# Fitting a Helical Minibinder to a RidA Family Protein

A tyrosine near the end of a helix marked the site on this target, a RidA family protein from an unclassified Ramlibacter. The binder was a helical miniprotein of 86 residues.

Target sequence: MSIEKIQVGNALDVNKRGTTSVPAAAANGLVYTYGITAIDPQKGGVIAGDIETQTRRVLDNLQMALQAAGSSLSQAVYTTVYLRDIRGDYAGFNKAYDDYFGSNPIPRTVVQAVIRSPDARVQIQIVALQGAGKGGQ

Starting binder: MEELLKEILTEEQREVFKENPLFYEMLKLMLLDMQKRGLSEEEIRRQGRIDAIALFHMAKNSGGKDSAIVQQMKINIEKRKKKLKQ

Structure prediction before any mutation:
């Protein structure tokens, strides 16, 4: 058994210190992402926008990382969501989130947290099935 | 494949994928992977609609043929093609 470290090939691979980051890792048929925020995948830095705009960017960033690992949002098993202001942003978050997951609900945790990037309203990490083999049939 | 794509894609999605063939190719590879994994047609449609939404948004936000998003899609397509041949 080994751990496959996944590089995406964009700004997700670089932390604020300017060194290499590991956006995702795969082991035992599962892909684990780090906590992804609404960064611009080309330029870096959290995009401007309300909670709906940032949530959509986070989910697009997650899809890019999952695709680099041979997975996708449709293979997500569990999401962990951190909101900077859960009381103010929960409804807007769910509106954007449900565009992606409303027809395929999966377990999730949604909590308030101090997110390291001060402009980030939302941070999400995902566990997903990796698309190798027959998927446990 | 053409009938499956007609069932899962909206007209707006179809228009965007027509102008963004790499993202369309990735969607087709994902659907083929689902078929290789033996998913039912109902499950393929359900997962395919989710992936179509995500790829549609990525294509709209890509910023052109030379963007980092397009270059990453090329890399991801090649990785997936290799896995499908195994």
């Amino acid at each position: 058994m080994s751990i496959e470290k996944i590089q995406v090939g964009n700004a997700l691979d670089v932390n604020k210190r300017g060194t290499t980051s590991v956006p995702a890792a795969a082991a035992n048929g599962l892909v684990y992402t780090y906590g992804i925020t609404a960064i611009d995948p080309q330029k870096g830095g959290v995009i401007a926008g309300d909670i709906e705009t940032q949530t959509r960017r986070v989910l697009d960033n997650l899809q890019m990382a999952l695709q680099a690992a041979g997975s996708s949002l449709s293979q997500a098993v569990y999401t962990t969501v951190y909101l900077r202001d859960i009381r103010g942003d929960y409804a807007g978050f769910n509106k954007a989130y449900d565009d992606y997951f409303g027809s395929n609900p999966i377990p999730r945790t949604v909590v308030q947290a101090v997110i390291r990037s001060p402009d980030a309203r939302v941070q999400i990490q995902i566990v997903a099935l990796q698309g190798a083999g027959k998927g446990g049939q | 494949m053409e009938e499956l794509l007609k069932e899962i894609l909206t007209e707006e999605q179809r228009e965007v994928f027509k102008e963004n063939p790499l993202f369309y190719e990735m969607l087709k590879l994902m659907l083929l992977d689902m078929q290789k994994r033996g998913l039912s047609e109902e499950e393929i449609r359900r997962q395919g609609r989710i992936d179509a939404i995500a790829l549609f948004h990525m294509a709209k936000n890509s910023g052109g043929k030379d963007s980092a998003i397009v270059q990453q899609m090329k890399i991801n397509i090649e990785k997936r093609k290799k896995k499908l041949k195994q």

Binder helix 4 lay against that tyrosine, target Y100, and the target's S72 to S74 stretch. Helix 5 reached target V8, P41, Q67 and their neighbours. However plausible they seem, all structures and binding effects described here were computed, not measured.

## Helix 4 and the end of helix 5

Trial 1 changed R to K at position 46, I to V at position 53 and K to L at position 79. The original residues had, respectively, hydrogen-bonded to target N104, rested on Y100 and bonded to the A68 backbone. After these edits, predicted affinity was far higher, and all were carried forward.

Binder K46 and L79 kept their partners without the hydrogen bonds, while V53 touched target D99 as well as Y100. The smaller valine may have seated the helix better, although no edit could be credited alone.

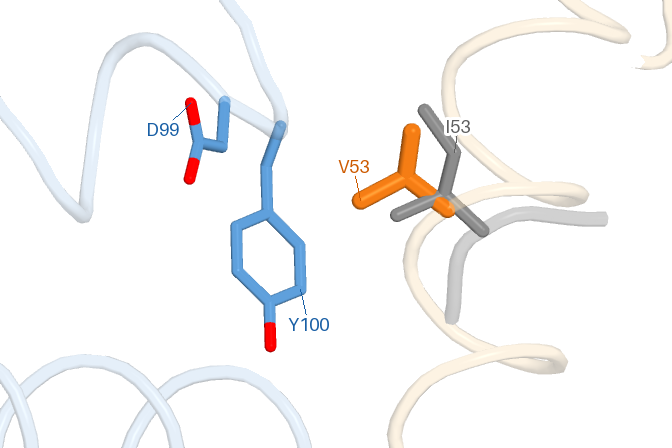
I to V at position 53, with the old side chain gray, the new one orange, and target D99 and Y100 blue. Each close-up shows one of several predicted models, with close polar atoms joined by dashes; only those that persist from model to model count as bonds in the text.

Trial 2 changed M to L at position 73, L to F at position 79 and K to R at position 83. The methionine had grazed target Q67, the leucine had covered A68, and the lysine had hydrogen-bonded to the G70 backbone. Modelling indicated a weaker interface, and the edits were dropped.

Binder F79 lay on target G70 instead of A68, and R83 lacked the lysine's bond. Either change could have loosened helix 5.

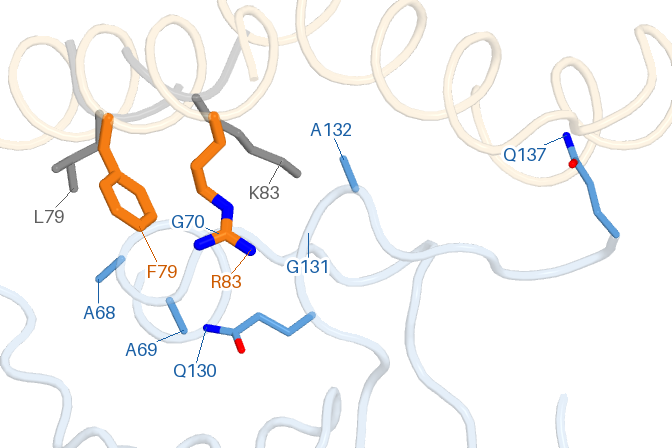
K to R at position 83 and L to F at position 79, near target A68, G70 and A132.

Trial 3 changed R to E at position 49, R to Q at position 80 and K to N at position 83. Binder R49 had brushed target S103, while R80 and K83 had bonded to the backbone of target S71 and G70. Adding these edits was expected to make binding far weaker, and they were discarded.

The binder could no longer be placed reliably. Shorter side chains may have fallen short of the target backbone, though the lost positive charge could also have mattered.

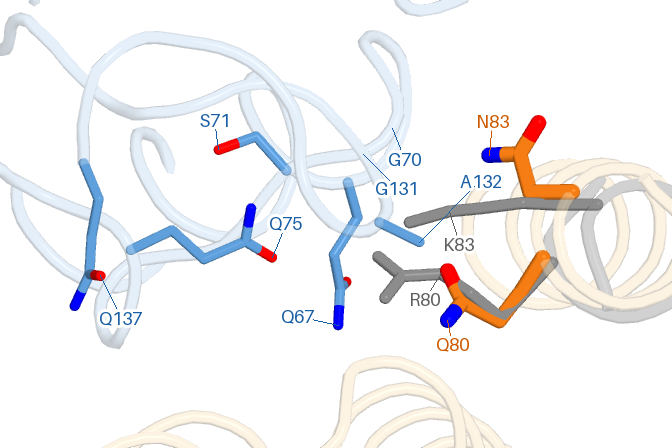
K to N at position 83 and R to Q at position 80, near target G70 and S71.

## The central face of helix 4

Trial 4 changed V to A at position 53, where valine had rested against target D99 and Y100. Judged against the best design so far, the predicted effect was a large reduction in binding, so valine stayed. No dependable bound arrangement emerged, suggesting that a methyl group was too small to cover this part of the tyrosine.

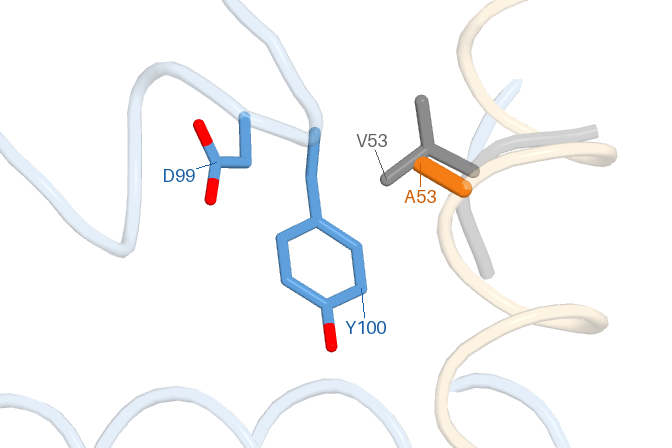
V to A at position 53, beside target D99 and Y100.

Trial 5 changed N to R at position 61, which had made no lasting contact with the target. After this edit, computed affinity was far lower, and asparagine was retained.

The arginine formed a salt bridge with target D60 but also approached the positive target R57, and binder H57 lost contact with target R56. Repulsion and disturbed packing probably outweighed the new ion pair.

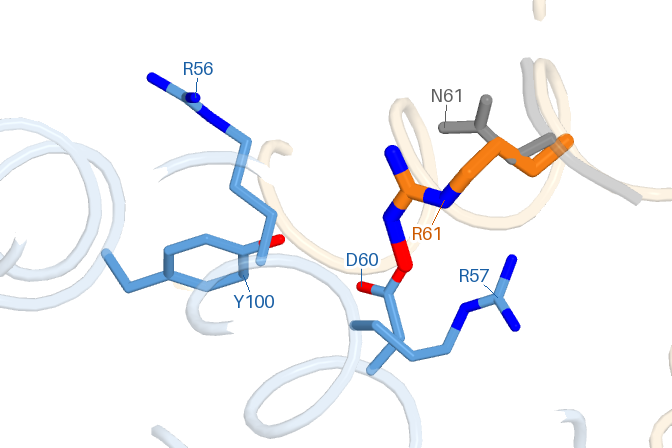
N to R at position 61, near target R56, R57 and D60.

Trial 6 changed I to R at position 50. The isoleucine had nestled among target L73, S74, Y100, F101 and N104. The model predicted a greatly weakened interface, and the edit was rejected. It found no convincing placement for the binder, plausibly because this largely nonpolar hollow could not compensate for burying a long, charged side chain.

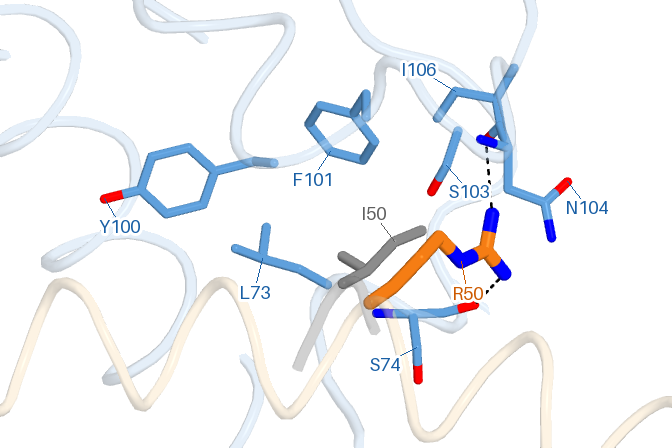
I to R at position 50, among target L73, Y100, F101 and N104.

Trial 7 changed D to T at position 51, L to N at position 55 and M to W at position 73. The aspartate had hydrogen-bonded to target Q63, S72 and S74, including the S74 backbone, whereas the others had only skimmed target Q67. These edits were expected to make binding much weaker and were not kept.

The bound position became uncertain. Loss of the carboxylate's network was a likely cause, but the accompanying edits could not be excluded.

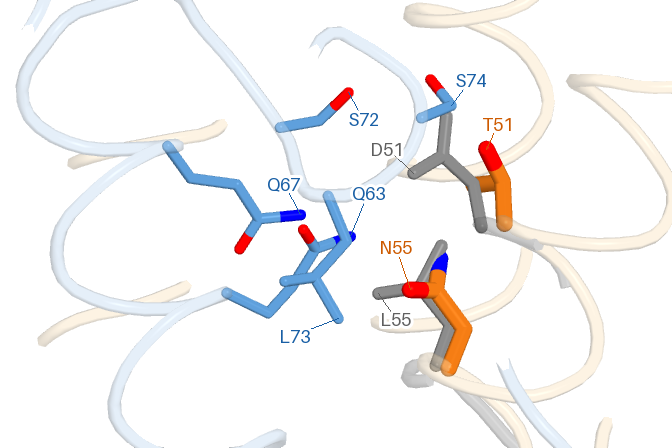
D to T at position 51 and L to N at position 55, laid onto the earlier design's pose beside target Q63, Q67, S72 and S74.

Trial 8 changed M to T at position 26, A to Q at position 54 and D to N at position 66. The methionine had leaned on target Q67, the alanine had fitted against Q63 and Y100, and the aspartate had grazed Q42. Relative to the best design so far, the modelled effect was a reduction in binding, and the edits were dropped.

Binder Q54 bonded to the backbone of target S74 and Y100, but T26 scarcely reached target Q67, and binder K46 left target N104. The new bonds apparently did not repay the lost packing.

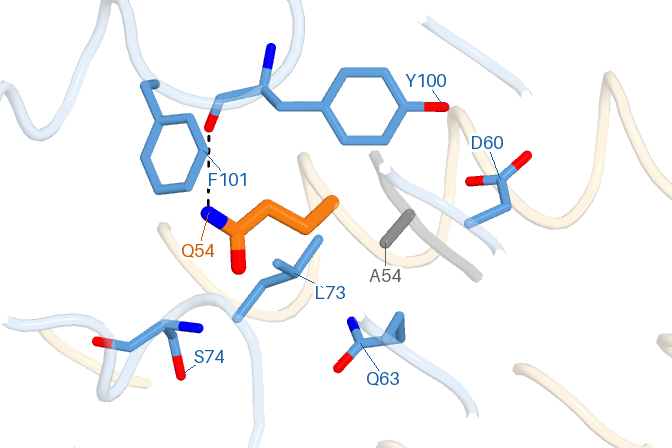
A to Q at position 54, near target Q63, L73, S74 and Y100.

Trial 9 changed A to D at position 54, again replacing the methyl group beside target Q63 and Y100. Afterward, predicted affinity was far lower, so alanine remained. No reliable complex was obtained. A carboxylate here would probably have shed water at considerable cost, and target D60 may have repelled it.

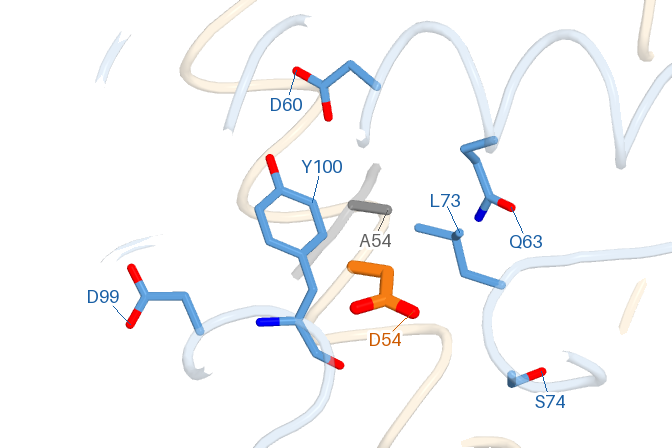
A to D at position 54, near target D60, Q63 and Y100.

## Around the target's G70 and S103 loops

Trial 10 changed R to W at position 80. The arginine had lain on target G70 and hydrogen-bonded to the S71 backbone. Modelling indicated a stronger interface, and the edit joined the best design so far.

The tryptophan covered target G70 and S71 and bonded to the Q67 backbone. Its indole likely suited this loop by laying a broad, flat surface over small residues while still donating a hydrogen bond.

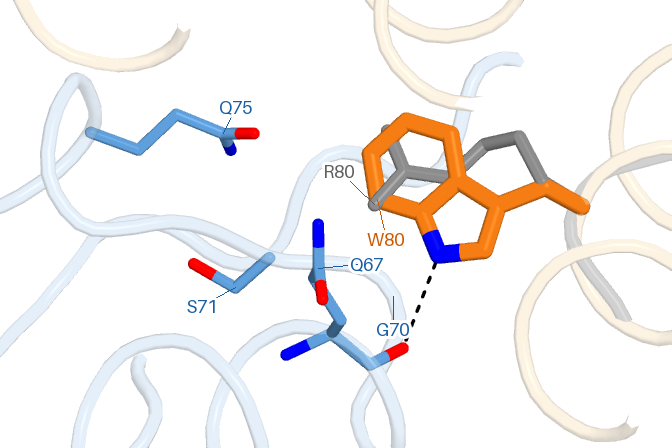
R to W at position 80, beside target Q67, G70 and S71.

Trial 11 changed I to Y at position 50, where isoleucine had been touching target L73, S74, Y100 and N104. Adding the tyrosine was predicted to make binding far weaker, so isoleucine stayed.

The new side chain hydrogen-bonded to target S103 but left L73 and S74, and binder M30 lost target Q67 and S72. As with arginine, a larger residue with a polar tip seemed unable to fit the hollow.

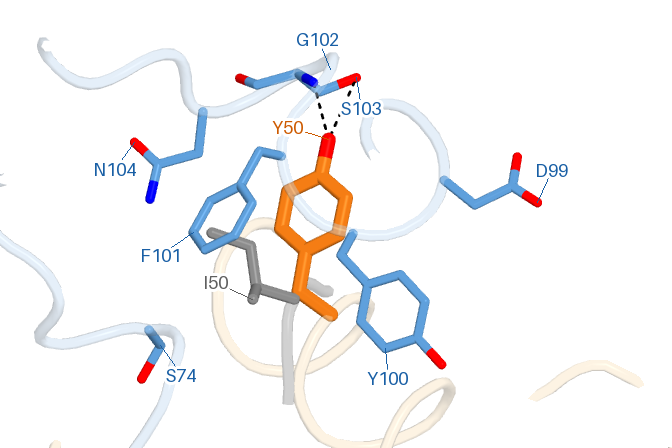
I to Y at position 50, near target S74, Y100, S103 and N104.

Trial 12 changed Q to R at position 47, which had rested on target S74. Against the best design so far, the computed effect on binding was an improvement, and the edit was carried forward.

The arginine kept the same partner, so its own contacts did not explain the gain. Elsewhere, binder R49 and the K46 backbone engaged target S103, and binder H57 hydrogen-bonded to target R56, suggesting a subtle resettling of helix 4.

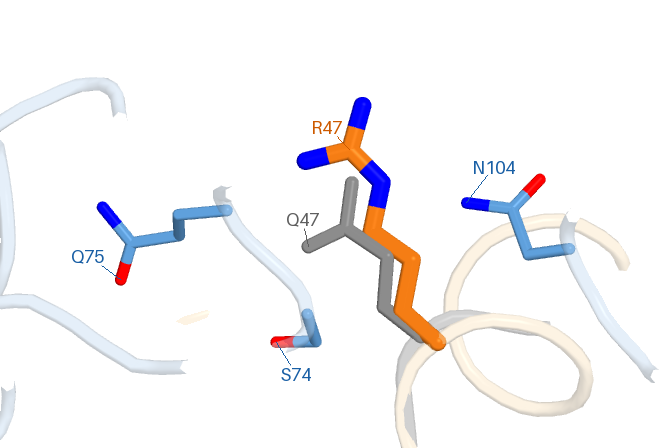
Q to R at position 47, near target S74, Q75 and N104.

Trial 13 changed R to K at position 49, where arginine had lain against target S103. After the edit, predicted affinity was about the same, and arginine was retained.

Lysine preserved that contact, so either long, positive side chain appeared adequate. Binder R37 and L39 reached target Q137, while binder H57 lost its hydrogen bond to target R56, with no evident net effect.

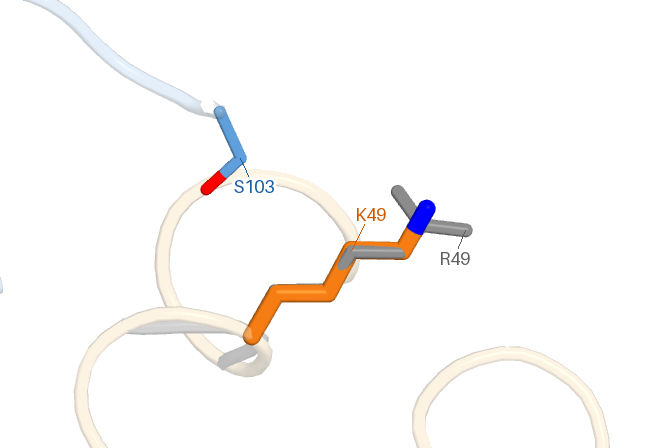
R to K at position 49, beside target S103.

## The target's R56 to A69 helix and the rim

Trial 14 changed L to P at position 55, H to Q at position 57 and L to A at position 84. Binder L55 had brushed target Q67, the histidine had engaged target R56 and Y100, and binder L84 had lacked a steady partner. The model predicted a much weaker interface, and the edits were discarded.

The glutamine only grazed target R56, D60 and Y100, and the other new residues made no lasting contact. Proline may have distorted helix 4, compounding the loss of the histidine ring.

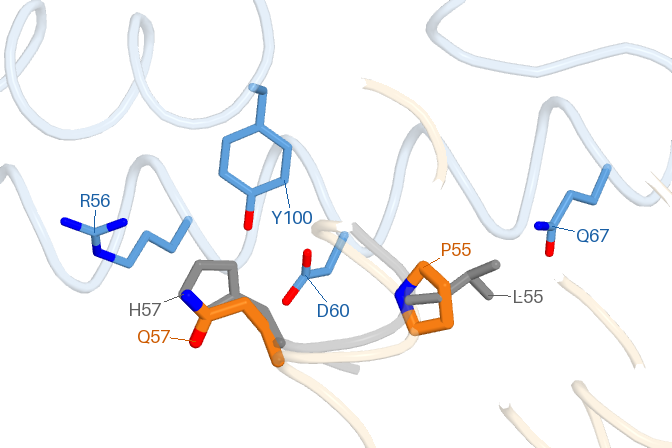
H to Q at position 57 and L to P at position 55, near target R56, Q67 and Y100.

Trial 15 changed M to Y at position 26, N to Q at position 76 and K to F at position 83. The methionine had touched target Q67, the asparagine had met Q67 and A68 while bonding to the M64 backbone, and the lysine had skimmed the G70 and A132 loops. Together the edits were expected to make binding far weaker, and none was kept.

Binder Y26 stayed on target Q67 and the phenylalanine met target A132 and G133, but binder Q76 lacked the backbone bond and D51 lost its bond to target Q63. Glutamine's extra length may have contributed, though it was not tested alone.

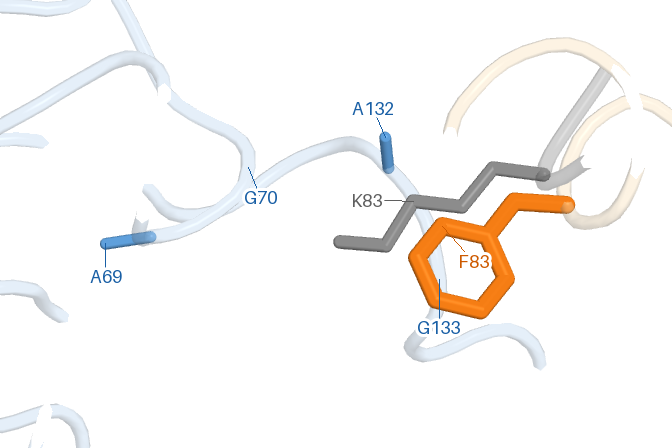
K to F at position 83, near target A69, G70, A132 and G133.

Trial 16 changed R to L at position 37, A to T at position 68 and Q to W at position 86. The arginine had lightly touched target Q75, G131 and G136, the alanine had sat against P41 and Q42, and the glutamine had lacked a steady contact. Compared with the best design so far, the predicted effect was reduced binding, and the edits were dropped.

Binder L37 reached target A132, while the tryptophan found no partner. Binder T68 exchanged target P41 for N10 and lost its own backbone's bond to target Q42, perhaps because the branched side chain needed more room.

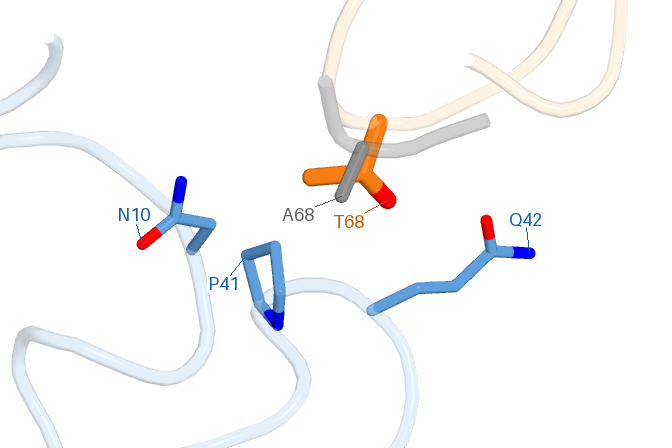
A to T at position 68, near target N10, P41 and Q42.

## The whole interface

The best design overall came from trial 12 and differed from the start by K46, R47, V53, L79 and W80. It was predicted to bind far better than the starting binder, with a confidently modelled interface.

Final binder: MEELLKEILTEEQREVFKENPLFYEMLKLMLLDMQKRGLSEEEIRKRGRIDAVALFHMAKNSGGKDSAIVQQMKINIELWKKKLKQ

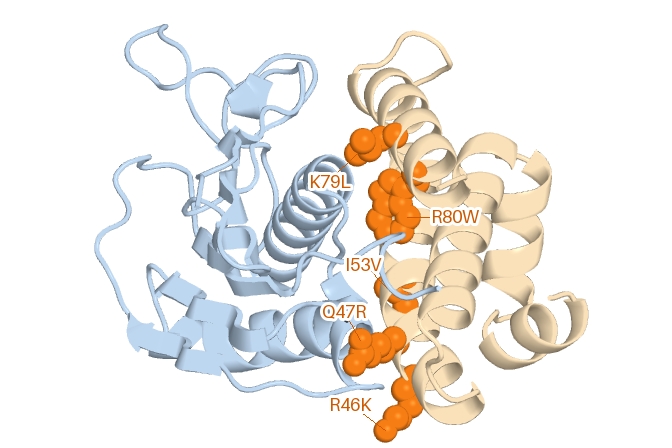
The final complex, with the target pale blue, the binder pale orange and side chains that differ from the start as orange spheres.

The predictions favored a closely fitted helix 4: compact, nonpolar I50 in the hollow beside target Y100, with V53, small A54 and the H57 ring against that tyrosine. Binder D51 supplied hydrogen bonds to target Q63, S72 and S74. At the edges, the predictions favored arginine at binder position 47 and tryptophan at position 80, and accepted arginine or lysine at position 49. Binder D51, H57, A68, N76 and L79 also appeared useful, though only grouped edits tested them.

The changes to avoid in the binder were bulk or charge at position 50, trimming position 53 to alanine, larger polar residues at position 54, arginine at position 61 and probably proline within helix 4. On this surface, new polar contacts were repeatedly disfavored when they came at the expense of existing packing.